# Side chains at the interface of a minibinder and a YokE-like PH domain

The target, a YokE-like PH domain-containing protein from Corallococcus: MTALSAESRLRRLLRVFSQTGGEGQWTRPFDNLPVETRAYLLERAALAADELPVLAFFRGPEQWVLVSTERILLSQEHGFRSIPWRDLENATTDTAHVQAAGSKLSLSRLRLQLRDAADLEVDVEPGPPFFGLWNVLKTLAVLRRE

The starting minibinder, 93 residues long: GSGEHQWEVIEEEYNVQQKALKKAFKTYKDPEKQKKAVKKEVSKTYKKMLKEVKKKVKKDPFYAEDFPDPDKQLKNMKKNAHKSVDDYINDSQ

This is the structural model for those sequences.
């Protein structure tokens, strides 16, 4: 009757990703990334001993997001951030831009609503991987409340 | 679709799964009995949710967009949930 293990959390998040979205060119379960990309992300993330990498969007050294069993790590134009799940209040997207003129498949920007901090906008891969990643982030927000 | 409503289904099933796991670990020591009990509760929940999904598909086009084939989709989700139960209990040994 213990809290979920890191492995159980990993499996739940990957199930959410696969069943509500899917892999893309740059967004994949961590184990499905190229070996050099995995090595780069692990070196930058410096994960704790019992922390597992789950899912990543990686397009380059200044454009990536890594979800682990404890936090969200990212590198965007203005630097590196490490966000524990506890600090993630919600993840949203601006669907107003996709009304009559656009498609949901063109959405690429997530807004992370953080506890006691300014919102953070993150550019990621559009299409099924966008929705998969978005739904994973929503799951993190739920899990932090438990 | 956006996967939003599939996400809602998976989250509801997860809540049921966690409650059933807690009860099964208290009730049984045999892992195979634990799996059977939890899968029974998960299957009941998917049966209920299928009825709810079919109603919502008729009323809400955004909901319908996520569930073009509710029977097949929820059957697959249930299969994945049963595997998740097996994996969790096996890891707890």
């Amino acid at each position: 009757m213990t809290a979920l293990s890191a492995e159980s959390r990993l499996r739940r998040l990957l199930r959410v990703f696969s069943q509500t979205g899917g892999e893309g060119q740059w967004t994949r379960p961590f184990d499905n990334l190229p070996v050099e990309t995995r090595a780069y992300l692990l070196e930058r993330a410096a994960l704790a001993a019992d922390e597992l990498p789950v899912l990543a969007f990686f397009r380059g050294p200044e454009q990536w997001v890594l979800v682990s069993t404890e936090r969200i790590l990212l590198s965007q134009e203005h630097g590196f951030r490490s966000i524990p799940w506890r600090d993630l209040e919600n993840a949203t997207t601006d669907t107003a831009h996709v009304q009559a003129a656009g498609s949901k498949l063109s959405l690429s920007r997530l807004r992370l609503q953080l506890r006691d901090a300014a919102d953070l906008e993150v550019d990621v891969e559009p299409g099924p991987p966008f929705f998969g990643l978005w739904n994973v982030l929503k799951t993190l927000a739920v899990l932090r409340r438990e | 679709g956006s996967g939003e409503h599939q996400w809602e289904v998976i989250e509801e099933e997860y809540n049921v799964q966690q409650k059933a796991l807690k009860k099964a670990f208290k009730t049984y020591k045999d892992p195979e009995k634990q799996k059977k009990a939890v899968k029974k509760e998960v299957s009941k929940t998917y049966k209920k949710m299928l009825k709810e999904v079919k109603k919502k598909v008729k009323k809400d086009p955004f909901y319908a967009e996520d569930f073009p084939d509710p029977d097949k989709q929820l059957k697959n989700m249930k299969k994945n949930a049963h595997k998740s139960v097996d994996d969790y209990i096996n890891d707890s040994q």

The target's site is mostly helical. Arg11, Arg12 and Arg15 form a positively charged stretch near Gln19, while Phe131, Trp134, Val142 and Leu143 offer nonpolar surface, and Lys104 and Lys138 add further charge.

Every structure here is computed, and every effect comes from a model's rating of the predicted interface, not from measurement. Each step makes replacements in the baseline, the best binder so far.

## Step 1

Problem: Glu13 forms a salt bridge with target Arg15, and Asp87 rests against target Arg11. What follows from Glu13 to Ala with Asp87 to His?

Solution: The pair is computed to be strongly unfavorable. No reliable binding arrangement emerges, perhaps because both replacements withdraw negative charge from the arginines.

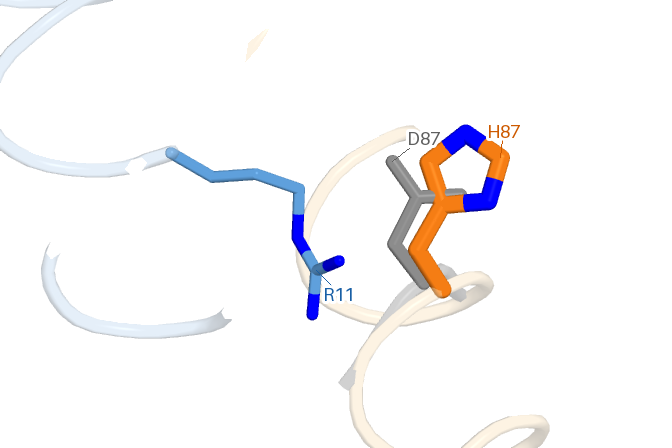
Asp87 to His near target Arg11, overlaid on the baseline pose, with the old side chain gray, the new orange and the target blue. Only one of the repeated predictions is pictured each time, with dashes for its possible hydrogen bonds; the discussion ignores those that don't recur across predictions.

## Step 2

Problem: Glu11 pairs with target Arg12, and Asp87 meets target Arg11. How do Glu11 to Asp and Asp87 to Glu fare?

Solution: They are computed to be strongly unfavorable, leaving the binder's placement uncertain. Charge is unchanged, so side-chain reach or aspartate's weaker preference for helices may matter.

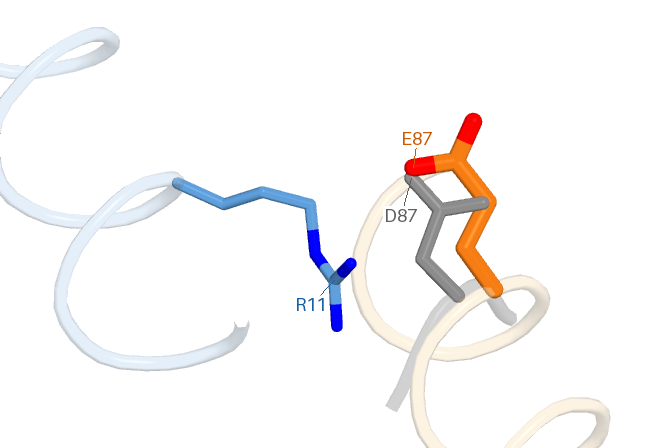
Asp87 to Glu near target Arg11, overlaid on the baseline pose.

## Step 3

Problem: Phe62 grazes target Lys104, and Asp91 forms a salt bridge with target Arg11. What about Phe62 to Arg with Asp91 to Leu?

Solution: The result is computed to be unfavorable. The binder sits differently, with Leu91 against target Thr95, Phe130 and Phe131, and Arg62 without a consistent partner. Trading an acid for a hydrocarbon may draw the binder toward this less polar patch.

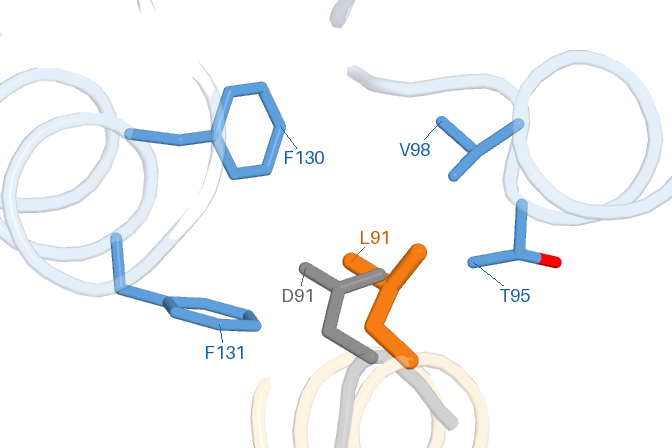
Asp91 to Leu in the new pose, with target Thr95, Val98, Phe130 and Phe131.

## Step 4

Problem: Glu13 pairs with target Arg15, while Tyr14 lies against target Arg12 and hydrogen-bonds to it. What do Glu13 to Trp and Tyr14 to Ile do?

Solution: The change is computed to be about neutral, and the baseline stays. Trp13 has no lasting contact, and Ile14 skims target Arg12, Thr139, Val142 and Leu143. A new hydrogen bond from binder Gln18 to target Glu146 may offset the losses.

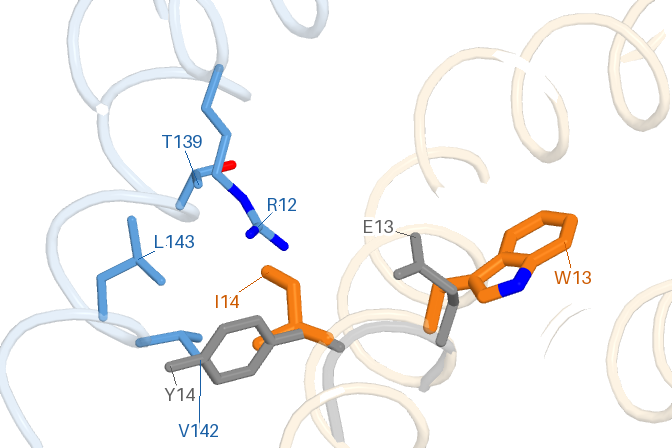
Tyr14 to Ile and Glu13 to Trp in the new pose, with target Arg12, Thr139, Val142 and Leu143.

## Step 5

Problem: Glu11 bridges to target Arg12, and Leu21 brushes target Met1. Where do Glu11 to Leu and Leu21 to Glu lead?

Solution: This exchange is computed to be unfavorable. Leu11 only grazes target Val142, and Glu21 target Arg12. These contacts probably fail to repay the lost salt bridge, even though binder Tyr14 gains a hydrogen bond to that arginine's backbone.

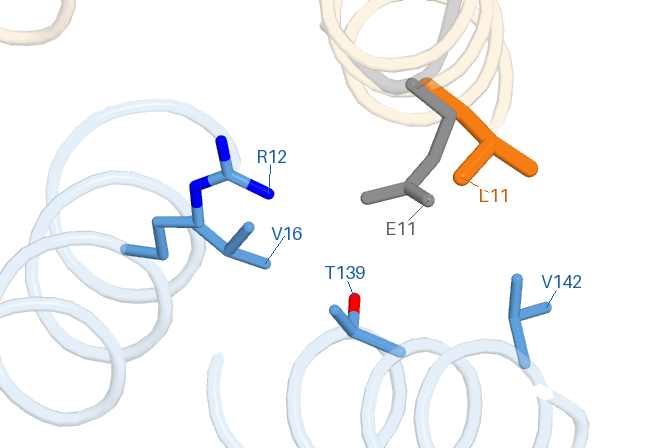
Glu11 to Leu among target Arg12, Val16, Thr139 and Val142.

## Step 6

Problem: Ser2, in the opening loop, rests on target Phe131, and Glu4 lightly meets target Trp134, Asn135 and Lys138. What comes of Ser2 to Met and Glu4 to Met?

Solution: Together they are computed to be strongly unfavorable. The complex becomes uncertain, and the modest earlier contacts do not explain why.

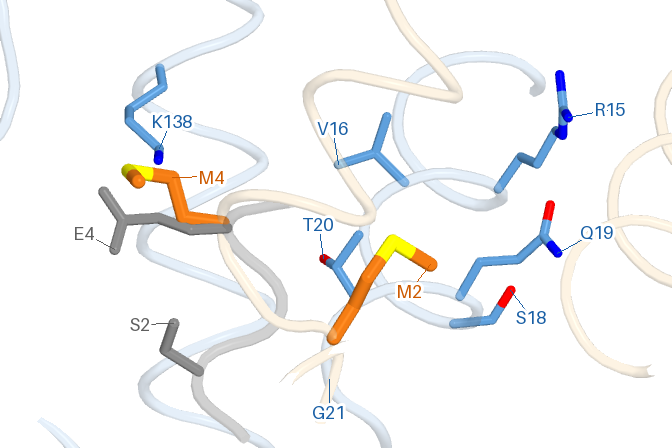
Ser2 to Met and Glu4 to Met, overlaid on the baseline pose, with target residues including Arg15, Gln19 and Lys138.

## Step 7

Problem: Ile10 lies against target Gln19, and Asp91 pairs with target Arg11. What is the effect of Ile10 to Glu with Asp91 to Asn?

Solution: It is computed to be strongly unfavorable, with no dependable placement. Lost nonpolar packing, lost charge pairing or both could be responsible.

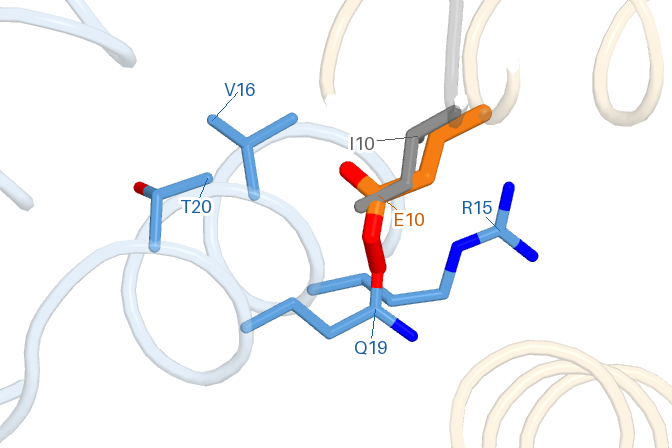
Ile10 to Glu beside target Arg15, Val16, Gln19 and Thr20.

## Step 8

Problem: Trp7 nestles against target Asn135, Lys138 and Val142, hydrogen-bonding to Thr139 and the Asn135 backbone. Binder Tyr46 hydrogen-bonds to target Arg15. How do Trp7 to Leu and Tyr46 to Gln fare?

Solution: The combination is computed to be strongly unfavorable, and its geometry is unresolved. Leucine lacks tryptophan's broad ring and hydrogen-bond donor, a plausible cause, though Gln46 may contribute.

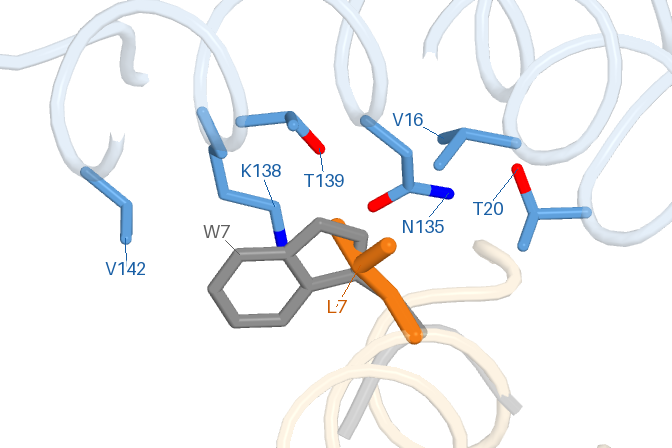
Trp7 to Leu, overlaid on the baseline pose, near target Asn135, Lys138, Thr139 and Val142.

## Step 9

Problem: Tyr14 leans on and hydrogen-bonds to target Arg12, while Gln18 skims target Leu4. What happens with Tyr14 to Glu and Gln18 to Met?

Solution: This variant is computed to be strongly unfavorable and cannot be placed reliably. Step 4 tolerates losing the tyrosine, but here Gln18 goes too, possibly removing a compensating hydrogen bond.

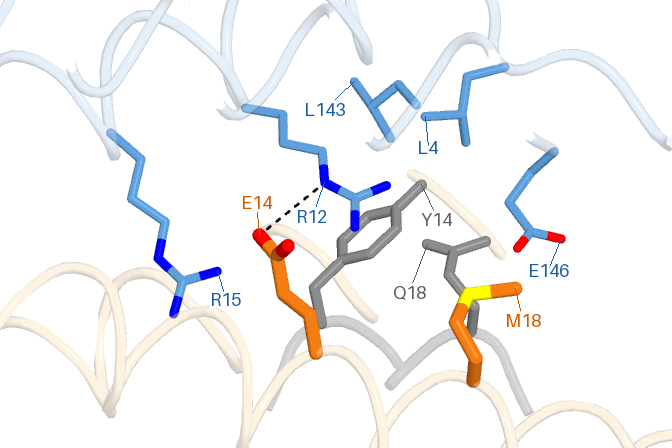
Tyr14 to Glu and Gln18 to Met, with target Leu4, Arg12, Arg15, Leu143 and Glu146.

## Step 10

Problem: Phe62, in the third helix, just reaches target Lys104, and Ser92 has no regular partner. What do Phe62 to Trp and Ser92 to Ala bring?

Solution: The pair is computed to be strongly favorable, and both enter the baseline. Trp62 settles against target Val98 and Lys104, while Ala92 grazes target Thr2. Binder Glu11, Tyr14 and Asp91 gain packing against target Val142, Glu146 and Ser5, respectively. The larger ring probably covers more surface, and alanine may steady its helix, but their shares cannot be separated.

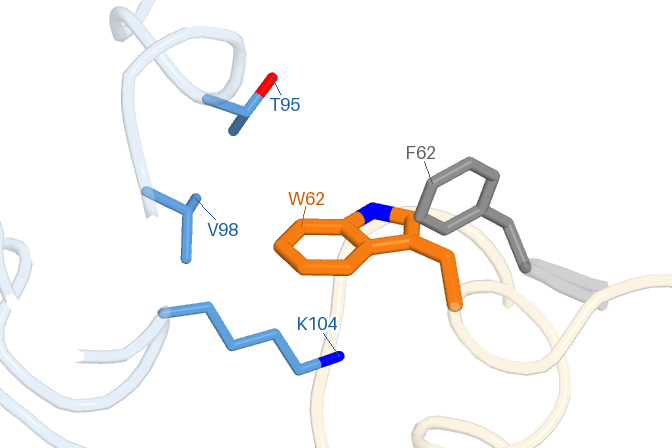
Phe62 to Trp beside target Thr95, Val98 and Lys104.

## Step 11

Problem: Gln18 now brushes target Met1 and Glu146, and Lys22 rests on that methionine. What about Gln18 to Asp with Lys22 to Glu?

Solution: The effect is computed to be roughly neutral, so neither is kept. Asp18 lies against target Met1, Glu22 disengages, and binder Glu11 and Tyr14 lose their hold on target Val142 and Glu146, respectively. These peripheral contacts may count for little.

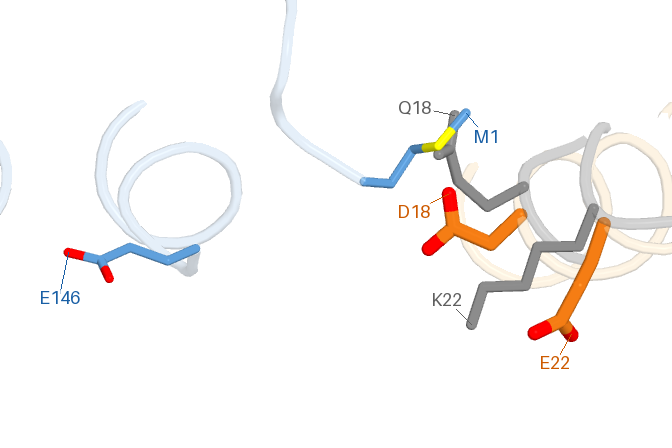
Gln18 to Asp and Lys22 to Glu, with target Met1 and Glu146.

## Step 12

Problem: Trp7 still engages target Asn135, Lys138, Thr139 and Val142, while Met49 has no consistent target contact. What follows from Trp7 to Ile and Met49 to Leu?

Solution: They are computed to be strongly unfavorable, yielding no trustworthy complex. As in step 8, a smaller aliphatic side chain seems a poor substitute for the ring, although Leu49 could also disturb the fold.

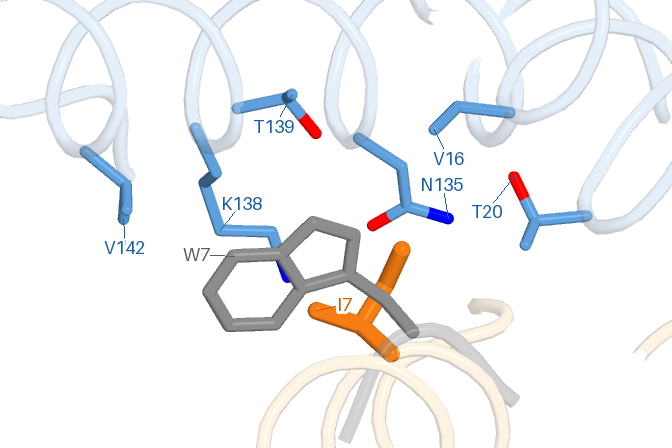
Trp7 to Ile, overlaid on the baseline pose, near target Asn135, Lys138, Thr139 and Val142.

## Step 13

Problem: Glu11 contacts target Val142, while Asp87 meets target Ser8 and forms salt bridges with target Arg11 and Arg15. How do Glu11 to Tyr and Asp87 to Thr fare?

Solution: The outcome is computed to be strongly unfavorable, with the binder's position in doubt. Neutral threonine cannot keep those bridges, a likely cost, and tyrosine may crowd its neighbors.

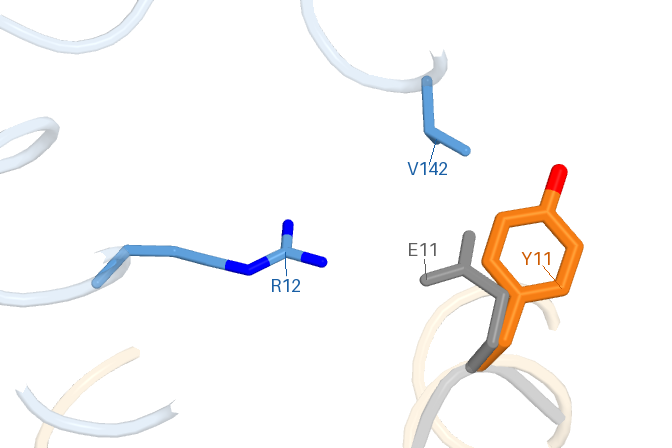
Glu11 to Tyr, overlaid on the baseline pose, near target Arg12 and Val142.

## Step 14

Problem: Tyr14 touches and hydrogen-bonds to target Arg12 and Glu146, and Gln18 skims target Met1 and Glu146. What comes of Tyr14 to Phe with Gln18 to Leu?

Solution: This pairing is computed to be strongly unfavorable, and no clear arrangement appears. Neither new side chain can donate a hydrogen bond, which suggests, with step 9, that a donor is useful here.

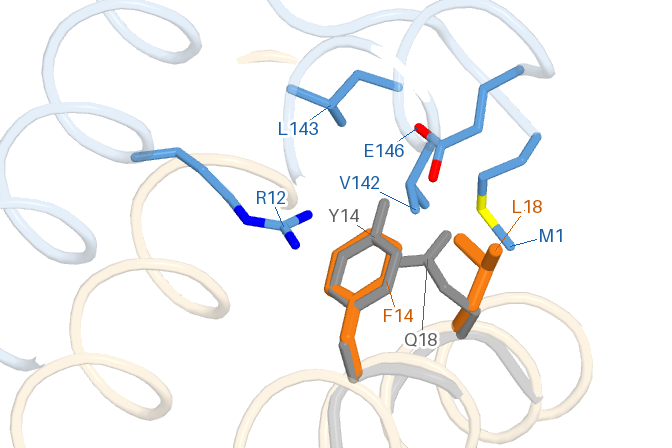
Tyr14 to Phe and Gln18 to Leu, overlaid on the baseline pose, near target Met1, Arg12 and Glu146.

## Step 15

Problem: In the fourth helix, Ser84 grazes target Arg15, and Ala92 target Thr2. What do Ser84 to Arg and Ala92 to Lys do?

Solution: Jointly they are computed to be strongly unfavorable. The placement is unreliable, plausibly because the target's arginines repel the added positive charge.

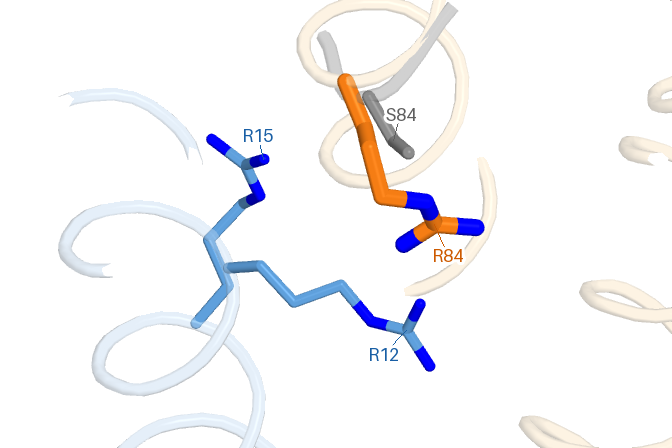
Ser84 to Arg, overlaid on the baseline pose, near target Arg12 and Arg15.

## Step 16

Problem: Glu4 rests against target Trp134, and Trp62 against target Val98 and Lys104. Where do Glu4 to His and Trp62 to Lys lead?

Solution: The variant is computed to be strongly unfavorable, without a convincing complex. Lys62 gives up the ring and may repel target Lys104, though His4 could share the blame.

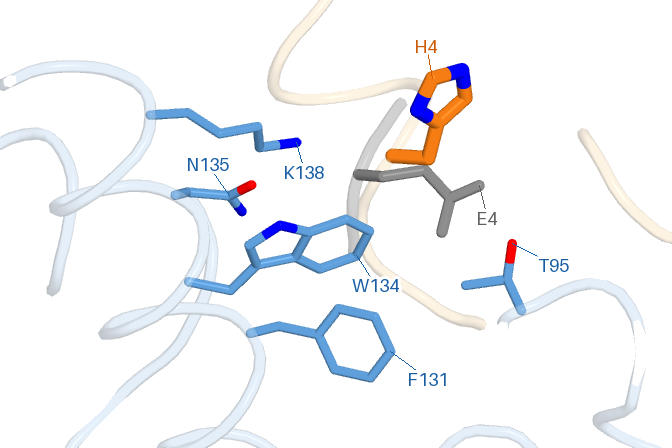
Glu4 to His, overlaid on the baseline pose, near target Phe131, Trp134, Asn135 and Lys138.

## Step 17

Problem: Ser84 and Ala92 lightly contact target Arg15 and Thr2, respectively. What happens with Ser84 to Asp and Ala92 to Asn?

Solution: This change is computed to be favorable, and both replacements join the baseline. Asp84 lies against target Arg12 and forms salt bridges with it and Arg15, while Asn92 brushes target Ala3. Binder Gln6 and Asn76 gain hydrogen bonds to target Gln19, and Tyr14 reaches target Leu143. In exchange, binder Trp7 loses its bond to the target backbone, and Ile10 and Glu11 lose packing. Given step 15, complementary charge at position 84 is the likeliest reason, though it is not tested alone.

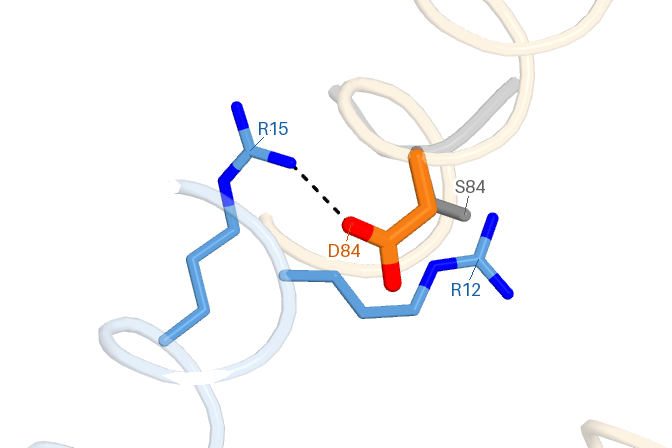
Ser84 to Asp beside target Arg12 and Arg15.

## Step 18

Problem: Ile10 now skims target Gln19 and Thr20, and Asn92 target Ala3. What about Ile10 to Val with Asn92 to Leu?

Solution: The result is computed to be unfavorable. Val10 keeps the same light contacts, and Leu92 has no stable partner. Target Gln19 trades its hydrogen bonds with binder Gln6 and Asn76 for bonding and packing with Asn80, perhaps a poorer arrangement.

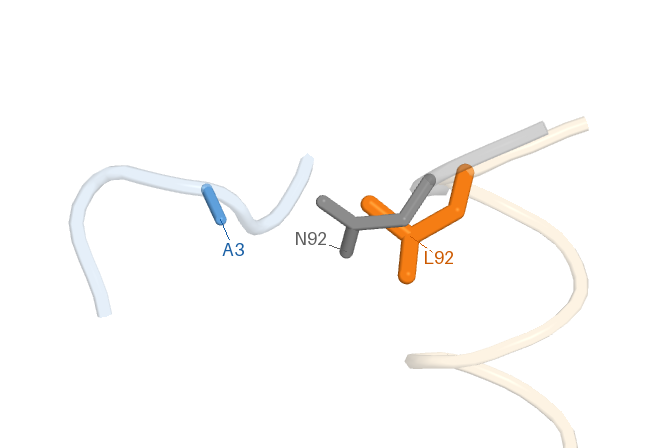
Asn92 to Leu near target Ala3.

## What the target wants

The best design comes from step 17 and is computed to be far more favorable than the start. It carries Phe62 to Trp, Ser84 to Asp and Ser92 to Asn.

Its sequence: GSGEHQWEVIEEEYNVQQKALKKAFKTYKDPEKQKKAVKKEVSKTYKKMLKEVKKKVKKDPWYAEDFPDPDKQLKNMKKNAHKDVDDYINDNQ

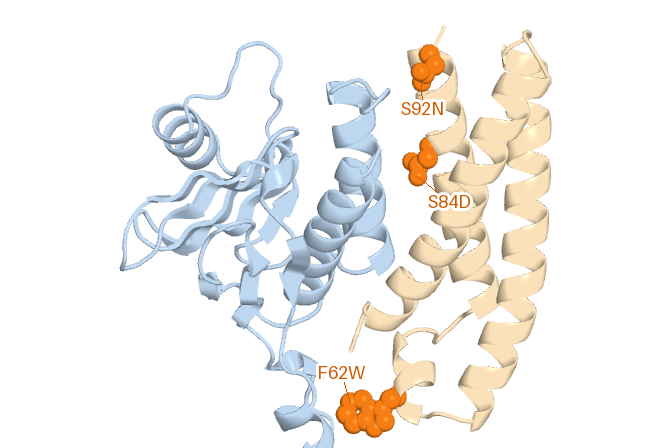
The whole final complex, with the target pale blue, the binder pale orange and side chains that differ from the start as orange spheres.

The predictions favor an acidic face on the binder's fourth helix: Asp84 and Asp87 toward target Arg11, Arg12 and Arg15, and Asp91 hydrogen-bonding to target Ser5 and Ser8. They also favor broad aromatic rings, with binder Trp7 against the target's Asn135 to Val142 stretch and binder Trp62 against target Lys104. Polar side chains complete the interface, with binder Gln6 and Asn76 bonding to target Gln19, and binder Tyr14 and Gln18 to target Glu146.

Because the replacements come in pairs, each preference is an inference. With that caution, the predictions argue against shrinking Trp7, removing the fourth helix's acids, putting positive charge at binder position 62 or 84, and stripping hydrogen-bond donors from binder positions 14 and 18 together.